Scientist: The target is a DUF4911 domain-containing protein from Oxalobacteraceae: MHAFFHTRSAQSQHRARPPRPRACLMQLTVDSHAVTALRALVMRTCGDAMEFMRVEACDHGARVRVWLCVSRALAVQVMEAVMRALPGAEFGRLTPLAVRGAA

The starting nanobody is: QLQLVETGGGLVKPGGSLRLSCVVSGFTFDVYLLAWVRQAPGKELEWVSSILTGFGRAYYEDSVKGRFTISTDNAKNTLYLQMSSLKPEDTAVYYCARSKSAGLKGGFDHWGQGTQVTVSS

Colleague: All structures and binding outcomes here are computed predictions, untested by experiment.

Scientist: Take Gly54Arg in the binder's CDR2. The glycine backbone hydrogen-bonds to target Arg72. What does adding a side chain do?

Colleague: The mutant ranks better and becomes the current lead. Arginine keeps that bond, lies against target Leu94 and hydrogen-bonds to its backbone, probably gaining from surface that glycine cannot reach.

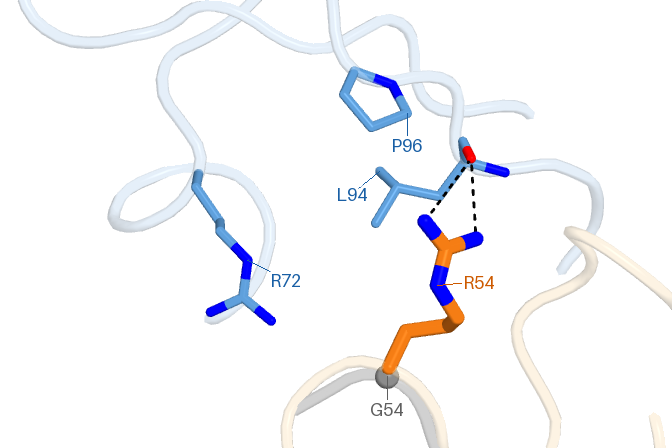
Gly54Arg is shown with the old residue in gray, the new in orange, and target Arg72, Leu94 and Pro96 in blue. These views use one predicted model apiece and draw its polar contacts as dashes; only those that persist from model to model count as bonds in the text.

Scientist: What about Phe29Ser/Leu52Gln? In CDR1, Phe29 touches target Arg93 and shares a backbone hydrogen bond with Leu94. In CDR2, Leu52 rests on target Met79 and Phe91.

Colleague: The calculation strongly disfavors it. Serine hydrogen-bonds to target Arg93 but loses the backbone bond, and glutamine keeps only Met79. A polar amide may suit that greasy patch poorly, though either mutation could be responsible.

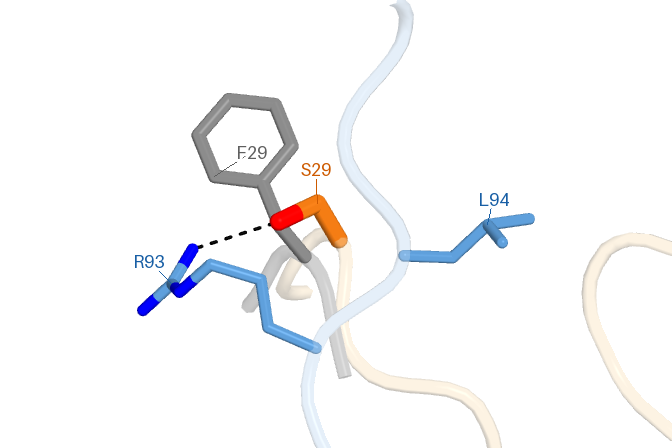
Phe29Ser is shown beside target Arg93 and Leu94.

Scientist: And Arg54Lys/Leu104Val? Binder Arg54 engages target Arg72 and Leu94, while Leu104 in CDR3 touches target Met83.

Colleague: That ranks far worse than the current lead. Lysine keeps the charge but loses both contacts with target Leu94, and valine finds no lasting partner. The guanidinium group, leucine's reach, or both may matter.

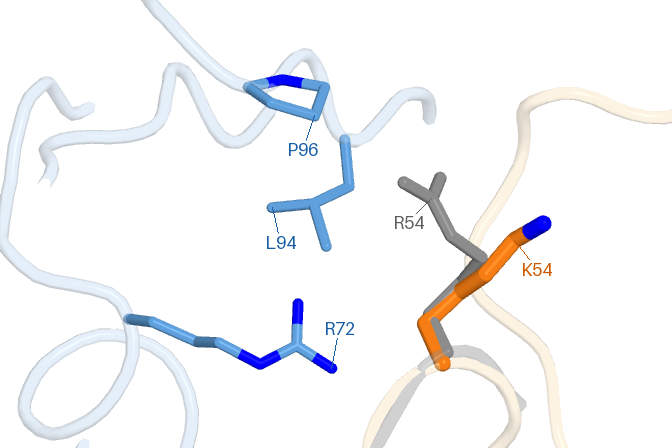
Arg54Lys appears with target Arg72, Leu94 and Pro96.

Scientist: Arg54Glu/Arg57His replaces that same arginine and another in CDR2, which touches target Val76 and forms a salt bridge with Glu80. How does it fare?

Colleague: By the model, it is less likely to bind. Both new side chains still touch the target, but the salt bridge and the hydrogen bond to target Leu94 disappear, plausibly explaining the decline.

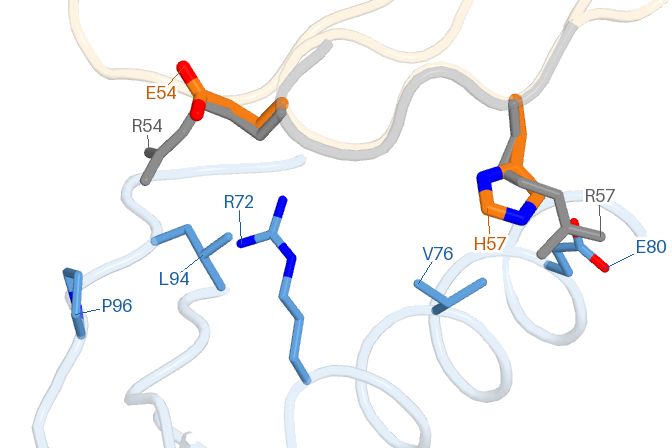
Arg54Glu/Arg57His is drawn with target Arg72, Val76, Glu80, Leu94 and Pro96.

Scientist: What of Ser101Thr/Gly103Arg in CDR3? The serine only grazes the target around Pro87 to Phe91, and the glycine shares a backbone hydrogen bond with target Pro87.

Colleague: The calculation favors it, so both mutations join the current lead. Threonine remains peripheral, while arginine keeps the backbone bond and also rests against target Pro87. That packing may help, but the two effects aren't separated.

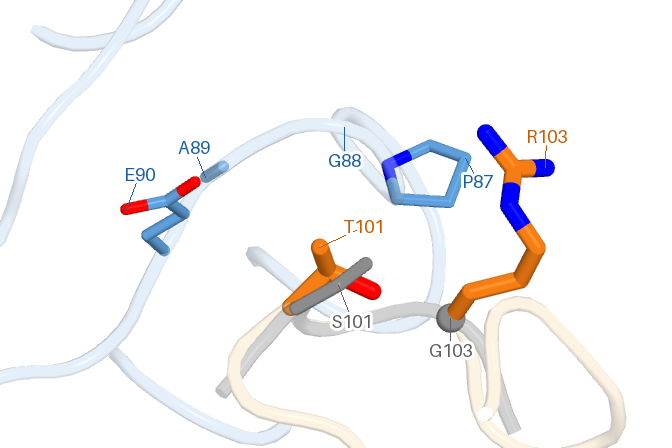
Ser101Thr/Gly103Arg is shown near target Pro87, Gly88, Ala89 and Glu90.

Scientist: How about Phe29Asp/Asp30Asn in CDR1? The phenylalanine now just brushes target Arg93 and Leu94, and the aspartate sits against target Gly92.

Colleague: It ranks about level, and the current lead stays. Binder Asp29 forms a salt bridge with target Arg93, and binder Asn30 bonds to that arginine's backbone. These additions may only repay the cost of shedding water.

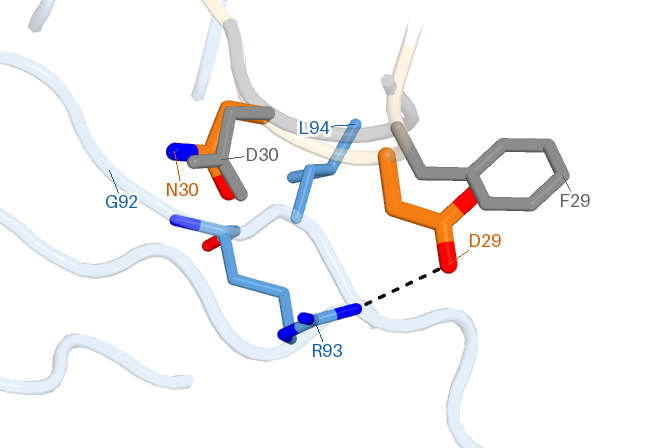
Phe29Asp/Asp30Asn appears beside target Gly92, Arg93 and Leu94.

Scientist: Consider Phe55Leu/Arg103Ser. In CDR2, Phe55 nestles among target Arg72, Ala75, Val76, Met79 and Leu94, while binder Arg103 contacts target Pro87.

Colleague: This is expected to hurt. Serine preserves the contacts with target Pro87, but leucine misses Ala75, and binder Arg54 stops packing against target Leu94. Poorer filling of the ring's site is a plausible cause.

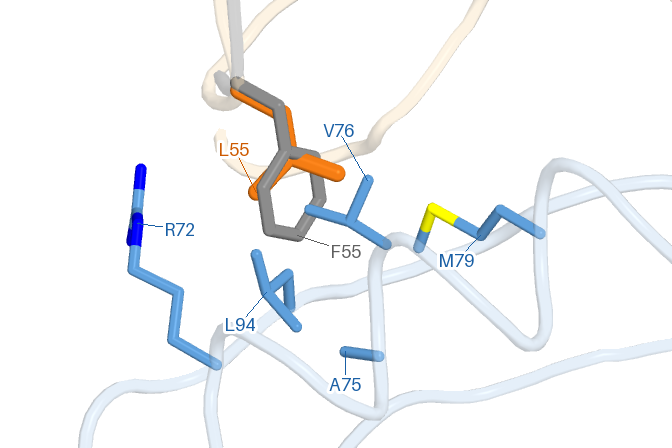
Phe55Leu is drawn among target Arg72, Ala75, Val76, Met79 and Leu94.

Scientist: And Arg54Trp/Phe55Gln, replacing the arginine on target Leu94 and that same ring against the target helix?

Colleague: The model makes it much less likely to bind. Tryptophan touches target Arg72, Leu94 and Pro96 without arginine's hydrogen bonds. Glutamine bonds to target Glu80 but keeps only Val76 of the ring's partners, and binder Tyr59 loses target Glu80. Lost hydrophobic cover and lost bonds probably both contribute.

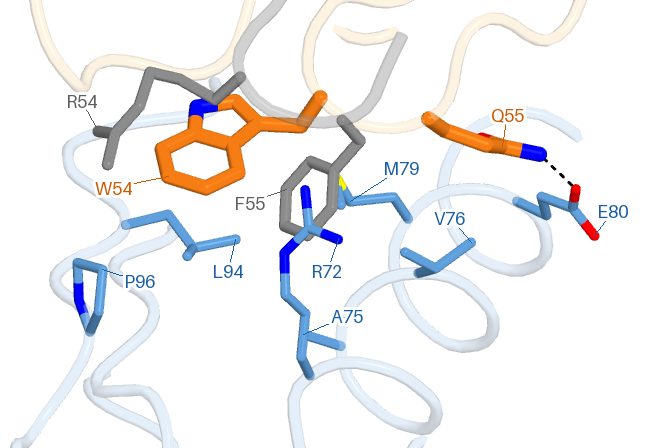
Arg54Trp/Phe55Gln is shown with target Arg72, Ala75, Val76, Met79, Glu80, Leu94 and Pro96.

Scientist: What happens with Ala102Ser/Leu104Ile in CDR3? The alanine tucks among target Val82, Met83, Pro87 and Phe91, with backbone bonds to Pro87 and Ala89. The leucine touches target Met83.

Colleague: It ranks far worse. Yet serine hydrogen-bonds to the backbone of target Leu86 and Pro87, and isoleucine still reaches Met83, so the contacts offer little explanation. Burying a hydroxyl may be costly, as may isoleucine's different branching.

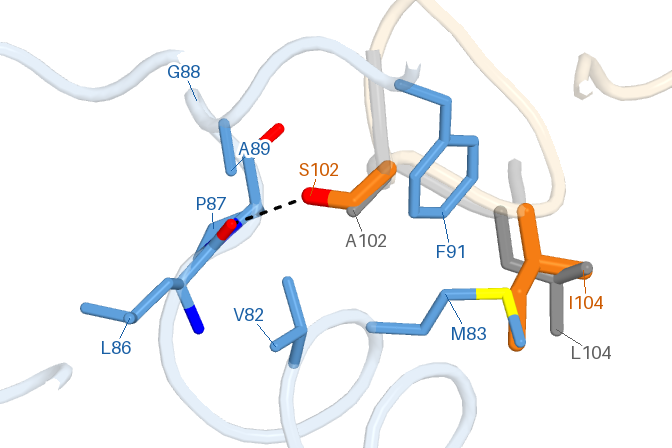
Ala102Ser/Leu104Ile appears with target residues including Val82, Met83, Leu86, Pro87 and Phe91.

Scientist: What about Ala102Asp alone, where alanine meets target Val82, Met83, Pro87 and Phe91?

Colleague: It is heavily disfavored. The model cannot place the binder reliably, so there are no new contacts to read. A charge in that small hydrophobic pocket is probably expensive.

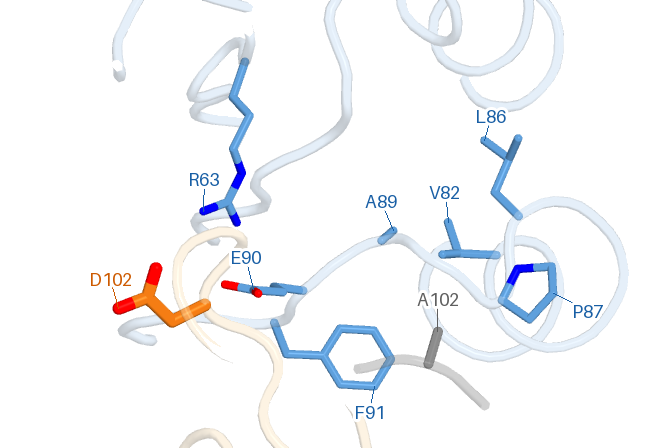
Ala102Asp is overlaid on the earlier design's pose, with target Arg63, Val82, Leu86, Pro87, Ala89, Glu90 and Phe91.

Scientist: And Tyr59Arg/Thr101Val? In CDR2, Tyr59 hydrogen-bonds to target Glu80 and lies against it and Met83. The threonine only skims the target.

Colleague: Binding is predicted to be far less likely, and no dependable complex emerges. Losing the tyrosine seems the likelier cause, given its contacts, but valine could share the blame.

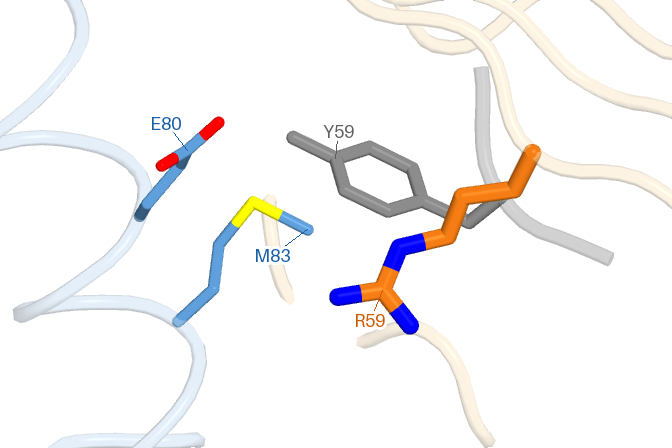
Tyr59Arg is shown with target Glu80 and Met83.

Scientist: How does Tyr32Ser/Phe108Tyr do? Tyr32 in CDR1 hardly reaches target Phe91, and Phe108 in CDR3 has no consistent target contact.

Colleague: It ranks better, and both mutations enter the current lead. Serine still only grazes target Phe91 and tyrosine gains no partner, so contacts don't explain it. An effect on the binder's own loop shape is possible.

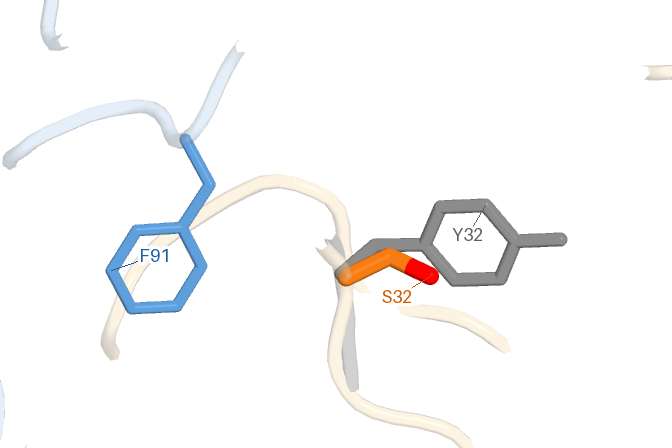
Tyr32Ser appears near target Phe91.

Scientist: Then Ser32Arg/Tyr59Pro? It changes that serine near target Phe91 and the tyrosine on target Glu80 and Met83.

Colleague: The calculation strongly disfavors it and yields no trustworthy binding arrangement. Proline lacks tyrosine's aromatic ring and hydroxyl and may distort the backbone. Both mutants replacing binder Tyr59 fare badly, although each carries another mutation.

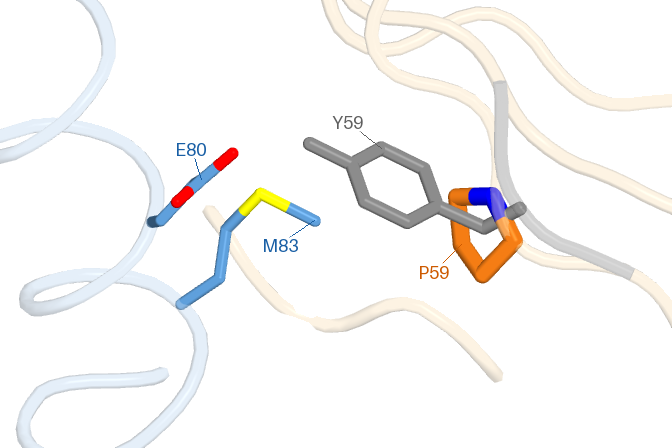
Tyr59Pro is drawn with target Glu80 and Met83.

Scientist: What about Arg54Tyr/Arg103Gly? The first arginine engages target Arg72 and Leu94, the second target Pro87.

Colleague: This one ranks worse. Tyrosine touches target Arg72 and Leu94 and bonds to Arg72, but not to the Leu94 backbone, a bond every replacement for binder Arg54 has lost. Glycine keeps its backbone bond to target Pro87 without the packing. Either loss could matter.

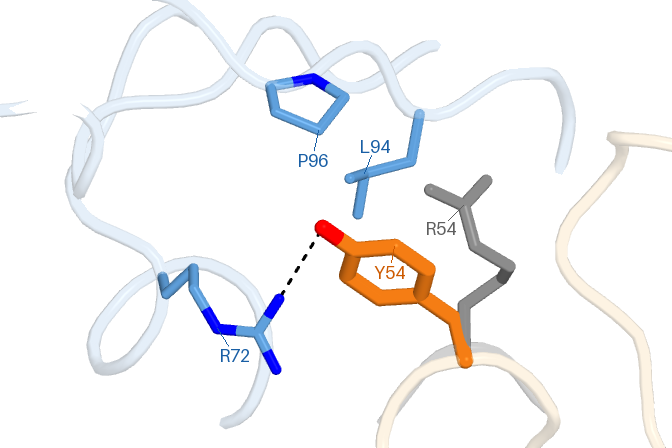
Arg54Tyr is shown beside target Arg72, Leu94 and Pro96.

Scientist: And Ala102Val, in alanine's pocket between target Val82, Met83, Pro87 and Phe91?

Colleague: It is expected to hurt greatly. Valine touches all four, but binder positions 102 and 103 both lose their backbone bonds to target Pro87. The extra bulk seems to push the loop out of place.

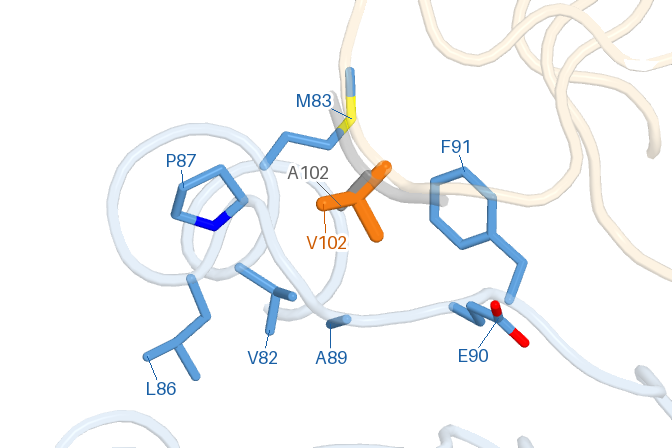
Ala102Val appears among target Val82, Met83, Leu86, Pro87, Ala89, Glu90 and Phe91.

Scientist: How about Ala102Tyr, starting from the same alanine contacts?

Colleague: It ranks far below the current lead, with no convincing placement on the target. Together with valine, this suggests the pocket has little room beyond a methyl group.

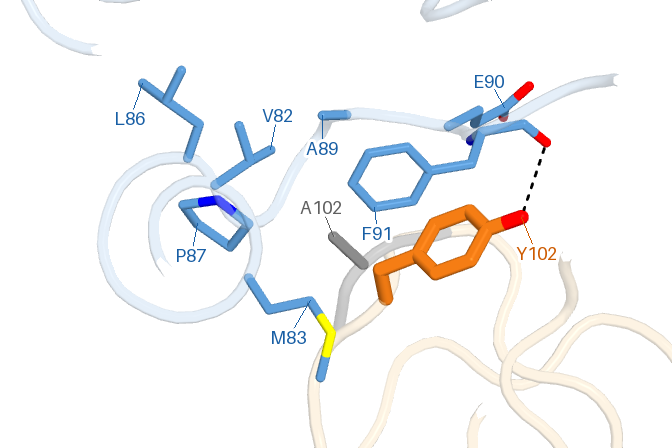
Ala102Tyr is drawn with target Val82, Met83, Leu86, Pro87, Ala89, Glu90 and Phe91.

Scientist: What does Val31Tyr do in CDR1? The valine rests on target Met79 and Phe91 and shares a backbone hydrogen bond with Gly92.

Colleague: By the model, this mutant is much less likely to bind. Tyrosine bonds to target Arg72 and touches Met79 and Leu94, but gives up Phe91 and Gly92. Binder Arg54 also loses target Leu94, so the ring probably crowds its neighbors.

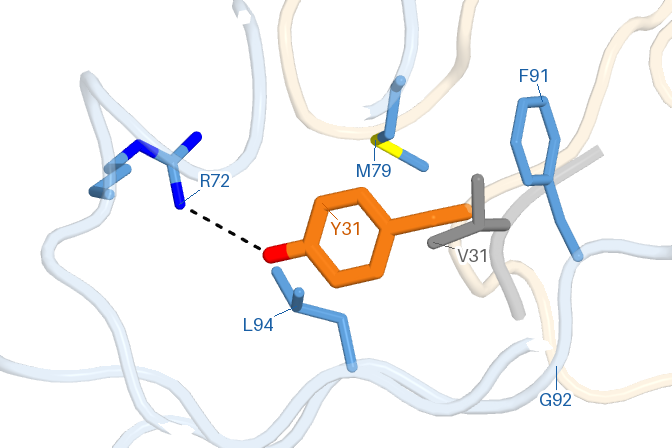
Val31Tyr is shown with target Arg72, Met79, Phe91, Gly92 and Leu94.

Scientist: Which design comes out best overall?

Colleague: The one carrying Tyr32Ser/Gly54Arg/Ser101Thr/Gly103Arg/Phe108Tyr. It ranks far better than the start, with a confidently predicted interface. Its sequence is: QLQLVETGGGLVKPGGSLRLSCVVSGFTFDVSLLAWVRQAPGKELEWVSSILTRFGRAYYEDSVKGRFTISTDNAKNTLYLQMSSLKPEDTAVYYCARSKTARLKGGYDHWGQGTQVTVSS

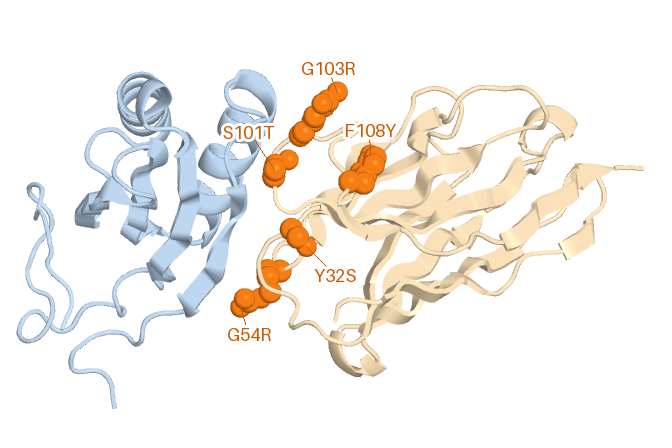
The whole final complex shows the target in pale blue and the binder in pale orange, with side chains that differ from the start as orange spheres.

Scientist: So what does this target want from a binder?

Colleague: The predictions favor hydrophobic cover over target Met79, Met83, Phe91 and Leu94, supplied by the binder's compact Val31, its leucines at 33, 52 and 104, and the ring of Phe55. Binder position 102 is best left as alanine, and backbone hydrogen bonds from binder positions 31, 100, 102 and 103 secure the target stretch from Pro87 to Gly92.

Around that core, they favor binder Arg54 reaching the backbone of target Leu94, and binder Arg57 and Tyr59 engaging target Glu80. Binder Arg103 on target Pro87 may help too. Only binder positions 31, 54 and 102 are changed alone, so the other preferences are less certain.

By these predictions, avoid bulk or charge at binder position 102, a large ring at 31, and probably polar replacements at 52 or 55. An added hydrogen bond or salt bridge does not by itself promise a gain, especially when it costs existing packing or backbone pairing.